A helical minibinder against a HicB family antitoxin

The starting design was a 79-residue minibinder with two helices joined by a loop, modelled against the antitoxin component of a HicB family toxin-antitoxin system from Selenomonas.

Target: MAHLPDHYTYPAILQKIGDHYGVYFPDLPGCIATGAAADEAFAAAKEGLALHLWGMEQDGDTIPKPSAVDTLQMKQGDVLCLLDANMFSMRAEMNHRPVKKTLTIPWYLNELAEKHRLNFSQILQSALRDRLSV

Starting binder: MSRRSEEEERRERERRRLERRIRQIELLIASYREGLRFLLAMEGGELSDFREEMIEVMRKEIAKKEKEKQKFLRRLAQV

Predicted starting complex, target first:
Amino acid sequence: MAHLPDHYTYPAILQKIGDHYGVYFPDLPGCIATGAAADEAFAAAKEGLALHLWGMEQDGDTIPKPSAVDTLQMKQGDVLCLLDANMFSMRAEMNHRPVKKTLTIPWYLNELAEKHRLNFSQILQSALRDRLSV
Amino acid sequence: MSRRSEEEERRERERRRLERRIRQIELLIASYREGLRFLLAMEGGELSDFREEMIEVMRKEIAKKEKEKQKFLRRLAQV
């Protein structure tokens, strides 16, 4: 079982194209994100980076080493940023396995929830995501 | 009866596993298609060769993932 890094960091280049911004990673062909504003494009790029790398891990691809920033060719107006991918969070989200939890709740809540056919697991997951800001 | 129930549970676990794999592939395809739309909207100039190369890479990756998705869909239909 291969041990893979929990974090990767790659240089990203933001470029304005028409009314939008694009962010691409010189070391990762096909990893591109966009946004109407620069901050939106970078936020999408962080998410896209993690997803792209996750896909490479699933395919068994060799993960390229990041380029040194001083070796990158940049045009006037380009913005360079180092972006981090949190692979622990991405792998957990993509491959989570259900875990059984045994809980007790007040009788009246159980009766009302069953009467309305609520999904206890879905509700619990939503509440946990909200609490954990994930 | 008990054996049938266990086989039904096994099939349901396999069905859920395949559905999860399909969703994962769909997320990748969606990401690649968004990037492809961006590249197709780019204008030429100094990025022309880069743009052309990346379009080809993304078209190939999308085709590969679409094939993989269809493979899992066919397996799902057999469960």

The binder's first helix ran from the target's helical residues L51, H52, W54 and M94 to the strands around I17 and T34. The connecting loop lay near the target's Q15, Y24 and K75, and the second helix crossed its P29–G30 loop to reach D59. Nothing here was measured: the structures were predicted, and each edit's effect was inferred from how the model rated the interface. Every step was made on, and compared with, the best design so far, called the template.

1. E53R reversed a charge on the second helix, at a residue with no steady target contact. The variant scored below the template and could not be placed with confidence. The starting contacts did not explain why.

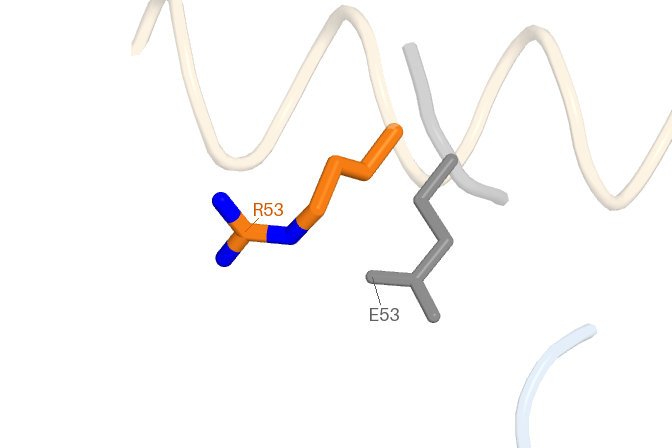
E53R, with no target residue near enough to draw; close-ups show the old side chain in gray, the new in orange and target residues in blue. In every panel, a dashed line is a polar contact in that particular model; only those that persist from model to model count as bonds in the text.

2. Q24L replaced a first-helix glutamine that rested against the target's W54 and M94 and hydrogen-bonded to the M94 backbone. This scored below the template, with no reliable pose. Leucine offers a nonpolar surface but no amide, so the missing hydrogen bond was a likely cause.

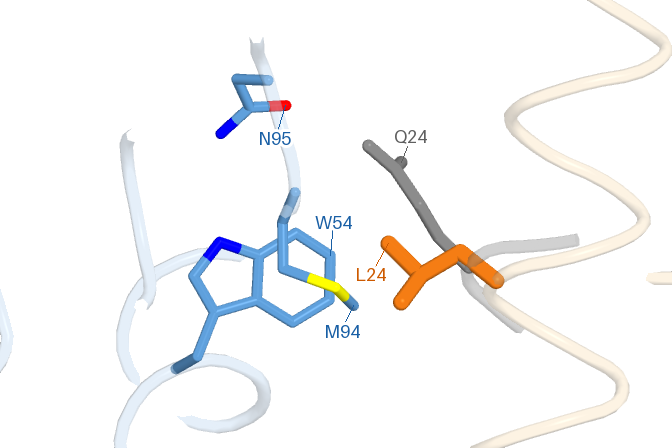
Q24L laid onto the template's pose, beside target W54, M94 and N95.

3. R20Q, A41L and E46K came together. R20 had grazed the target's M94 and H96, A41 had no lasting contact, and E46 in the loop had just reached the target's K75. The trio scored below the template and its placement was uncertain. A lysine near K75 might have been repelled, but no edit was isolated.

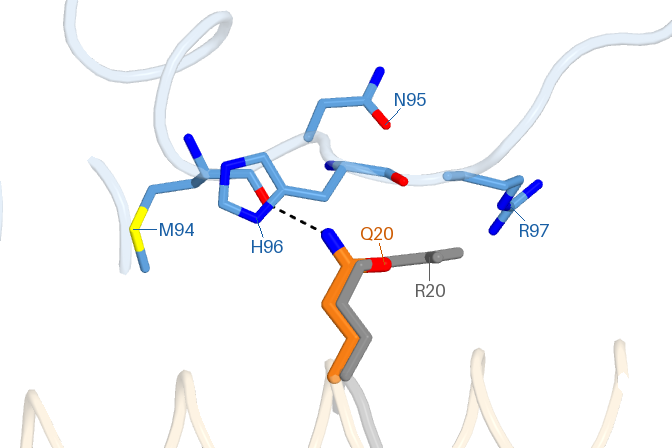
R20Q near target M94, N95, H96 and R97.

4. Q24W and L28Y put large rings on the first helix, where Q24 had met the target's W54 and M94 and L28 had lain against its L51, W54 and G55. K65N removed a salt bridge to the target's D59. The result fell below the template, without a dependable pose. Crowding or lost polar contacts could each have contributed.

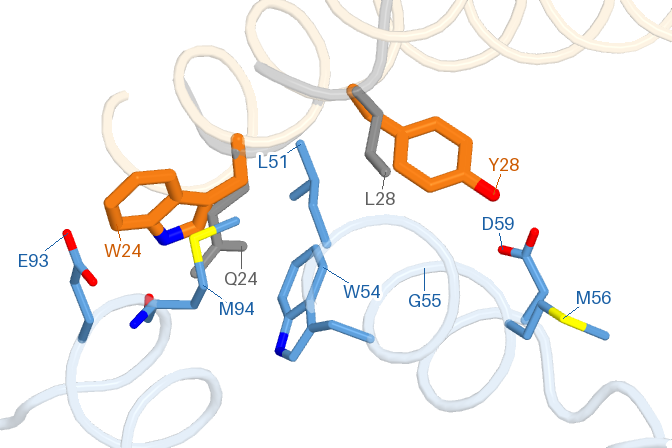
Q24W and L28Y laid onto the template's pose, among target L51, W54, G55 and M94.

5. F38W enlarged a ring that sat on the target's I17, Y21, G22 and T34. L47A trimmed a loop residue touching its Q15 and K75, and E52P changed a second-helix residue clear of the target. The variant scored about level with the template and was not kept. W38 held only I17 and T34, while A47 and P52 made no steady contact. Elsewhere, binder D49 gained a salt bridge to target K75, and binder F50 and M58 reached target I17 and I32, respectively. Gains and losses may have cancelled.

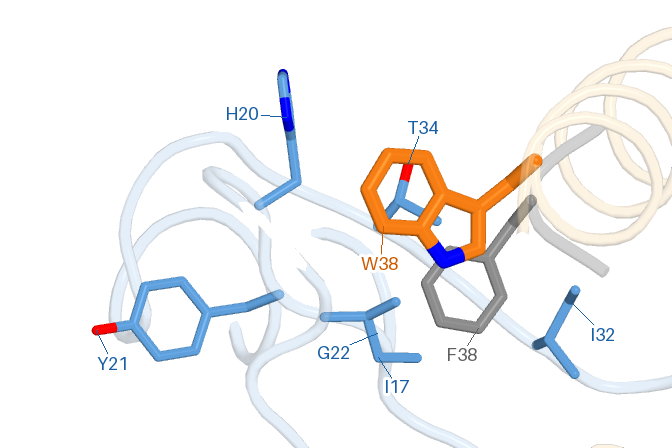
F38W beside target I17, Y21, G22 and T34.

6. R21F, L27V and L39V altered first-helix residues that had, respectively, brushed the target's Q58, leaned on its M94 and covered its I32. They scored below the template, and the model found no convincing arrangement. Valine is shorter than leucine and less suited to helices, which may have mattered, though R21F could also have been responsible.

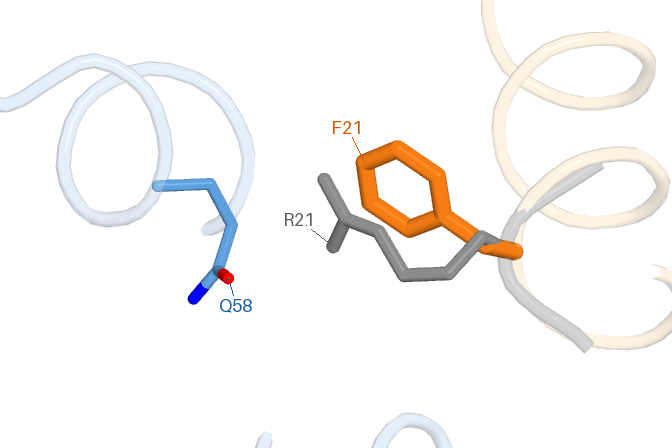
R21F laid onto the template's pose, near target Q58.

7. Q24N kept the amide that had bonded to the target's M94 backbone but shortened the side chain by one carbon. It came in below the template, with its pose unresolved. Alongside Q24L, this suggested that the site needed both the polar group and glutamine's reach.

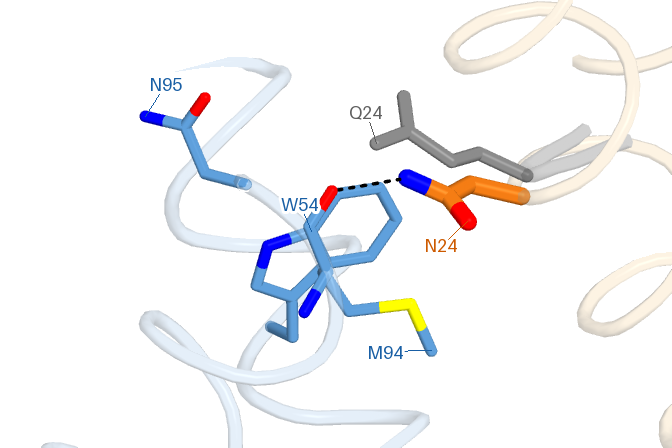
Q24N beside target W54, M94 and N95.

8. G35M added a long side chain to the first helix, where glycine had made only glancing contact with the target's I32. The score dropped far below the template's, and no trustworthy pose emerged. Glycine probably let the helix lie close to the target, leaving no room for methionine.

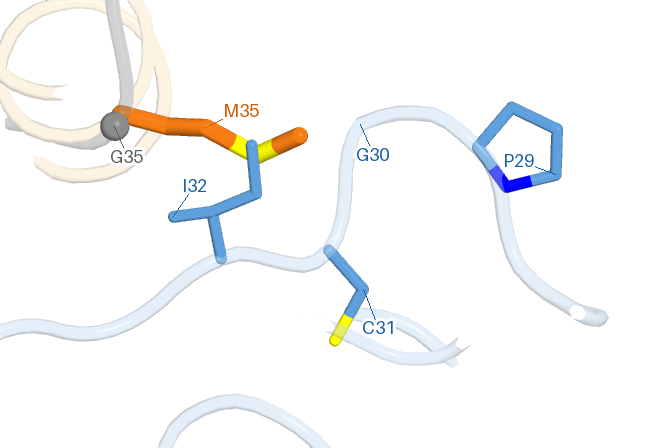
G35M laid onto the template's pose, against target P29, G30, C31 and I32.

9. R20V exchanged the arginine skimming the target's M94 and H96 for a short, branched residue. This variant scored below the template and was not docked confidently. Such light contacts explained little, though valine may have destabilized the helix.

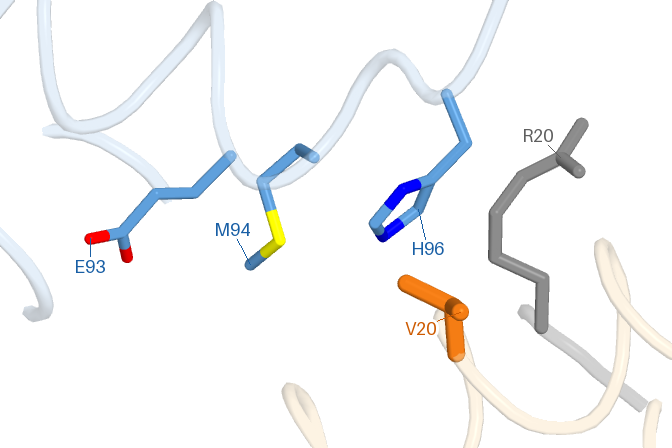
R20V near target E93, M94 and H96.

10. F38Y added a hydroxyl to the ring lying on the target's strands around I17. On the second helix, V57A shrank a contact with the target's P29, and K65R changed a salt-bridge partner of its D59. Together they scored below the template, leaving the pose in doubt. A buried hydroxyl or reduced packing was plausible, but the effects could not be separated.

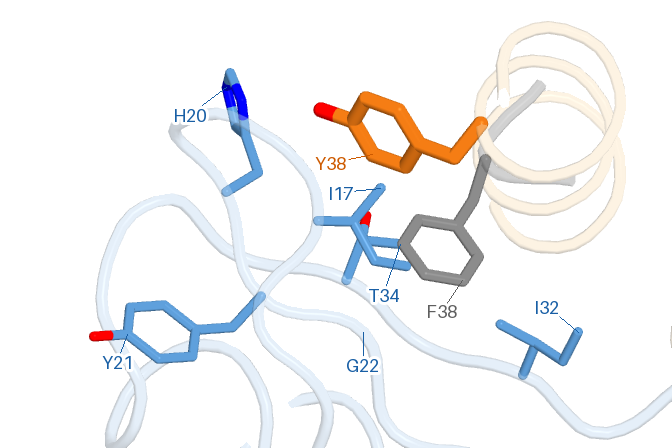
F38Y beside target I17, Y21, G22 and T34.

11. Q24E, L39E and K64E introduced acids at residues that had engaged the target's M94 backbone, I32 and D59, respectively. The variant landed far below the template and had no credible pose. Each edit had a possible cost: glutamate cannot normally donate a hydrogen bond, is poorly suited to covering isoleucine, and repels aspartate.

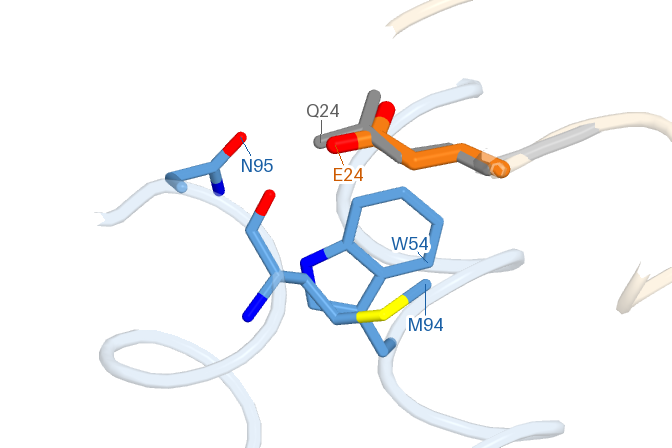
Q24E laid onto the template's pose, beside target W54, M94 and N95.

12. Q24T placed a short hydroxyl-bearing residue where glutamine had spanned the target's W54 and M94. It scored far below the template, with no settled placement. Polarity alone seemed insufficient, and threonine's branching may also have strained the helix.

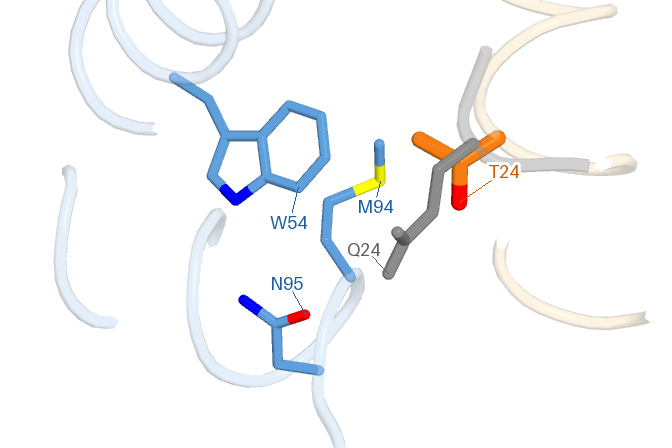
Q24T laid onto the template's pose, beside target W54, M94 and N95.

13. Q24V made the same position nonpolar. L39M and M42L swapped hydrophobic residues that had touched the target's I32 and I17, respectively. The set scored far below the template and could not be positioned reliably. Losing glutamine fitted the earlier results, although the other edits may have added to the cost.

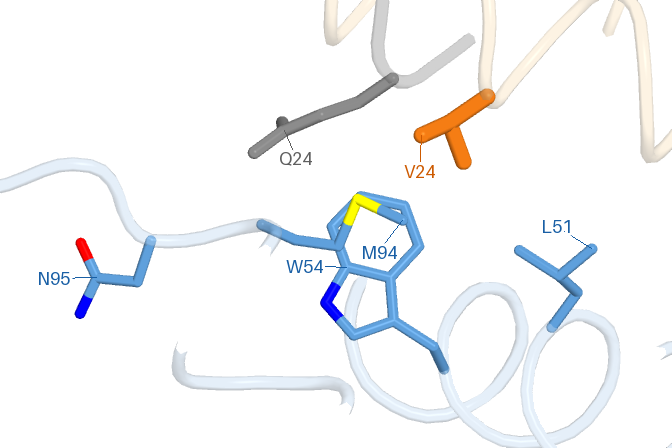
Q24V near target L51, W54, M94 and N95.

14. L27V shortened the leucine on the target's M94, while E34D and E46K changed binder residues that only skirted the target's T34 and K75, respectively. The combination scored below the template, its pose uncertain. L27V and E46K had each appeared in a lower-scoring group, but neither was tested alone.

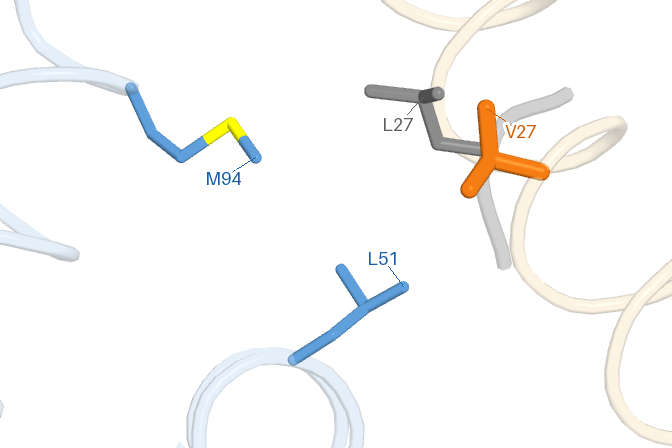
L27V near target L51 and M94.

15. L27S put a small polar residue in place of that same leucine against the target's M94. Its score was below the template's, and the model did not settle on a pose. As with both valine variants, lost nonpolar contact with the methionine was a reasonable explanation.

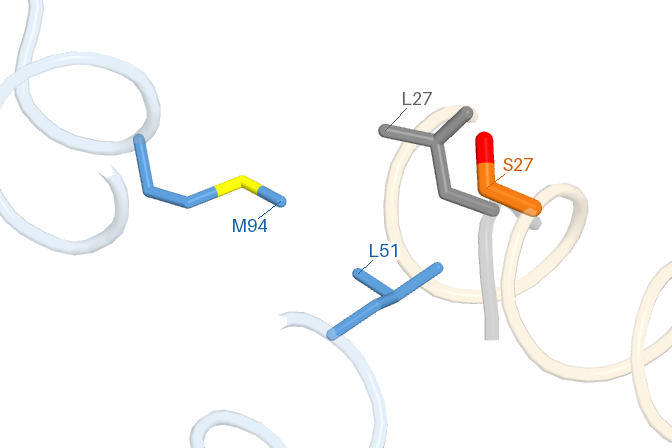
L27S near target L51 and M94.

16. S31F placed an aromatic ring on the first helix, where serine had scarcely reached the target's L51. The variant scored far above the template and replaced it. F31 packed against the target's C31, G48 and L51, apparently filling a hollow that serine had left empty. The binder's loop also gained contacts: E46 met target I17, and L47 touched target Y24 and made a backbone hydrogen bond to target Q15.

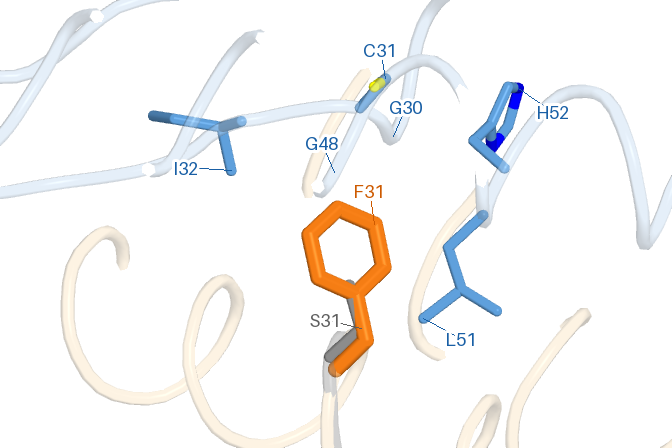
S31F among target C31, I32, G48, L51 and H52.

17. L47G, E53R and M54D were made on the template carrying F31. There, L47 had contacted the target's Q15, I17 and Y24, E53 its P29, and M54 its Y24. The variant scored above the template and was kept. G47 retained only faint contacts, but R53 hydrogen-bonded to the backbone of target F25 and P26 while touching P29. D54 bonded to the target's G30 backbone and packed against its P29, G30 and I32. Binder D49 gained a hydrogen bond to target Y24 and a salt bridge to target K75, while binder F38 lost target I32 and binder F50 lost target P26. The new polar contacts probably outweighed the lost packing, though no single edit could be credited. E53R alone had scored below the starting design, so its effect may have depended on the surrounding residues.

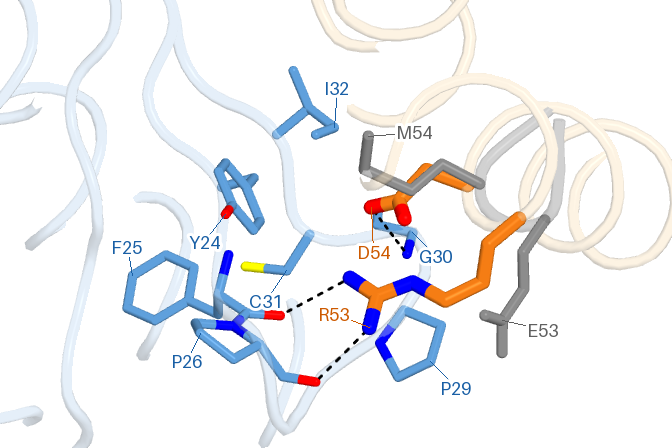
M54D and E53R beside target Y24, F25, P26, P29, G30 and I32.

The best design carried S31F, L47G, E53R and M54D. It scored far above the start, and its interface was predicted with confidence.

Final binder: MSRRSEEEERRERERRRLERRIRQIELLIAFYREGLRFLLAMEGGEGSDFRERDIEVMRKEIAKKEKEKQKFLRRLAQV

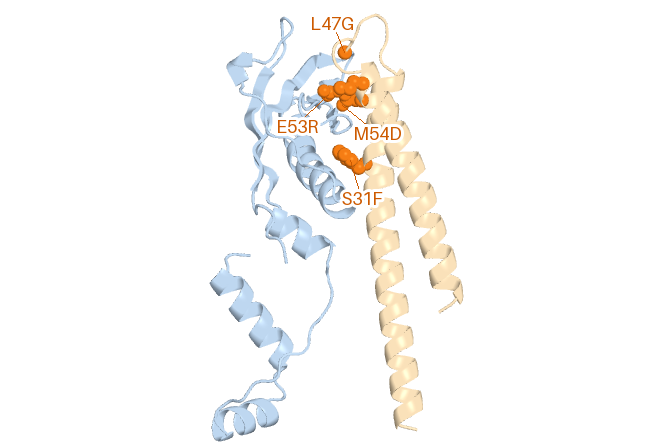
The final complex, with the target in pale blue, the binder in pale orange and the changed side chains as orange spheres.

The predictions favored a first helix with phenylalanine at 31, against the target's C31, G48 and L51, and glutamine at 24, long enough to bond to the target's M94 backbone. They also favored leucine at 27, glycine at 35 and, for less clear reasons, arginine at 20. Binder L28, Y32, F38 and L39 completed this face, though none was tested alone.

In the loop and second helix, the favored combination was a glycine at 47 with polar partners for the target's exposed backbone: R53 for target F25 and P26, and D54 for target G30. Binder D49 paired with target K75, and binder K64 and K65 with target D59. The predictions argued against bulk at 35, a small polar residue at 27 and every replacement tried at 24, and more tentatively against acids facing the target's I32 or D59 from positions 39 and 64.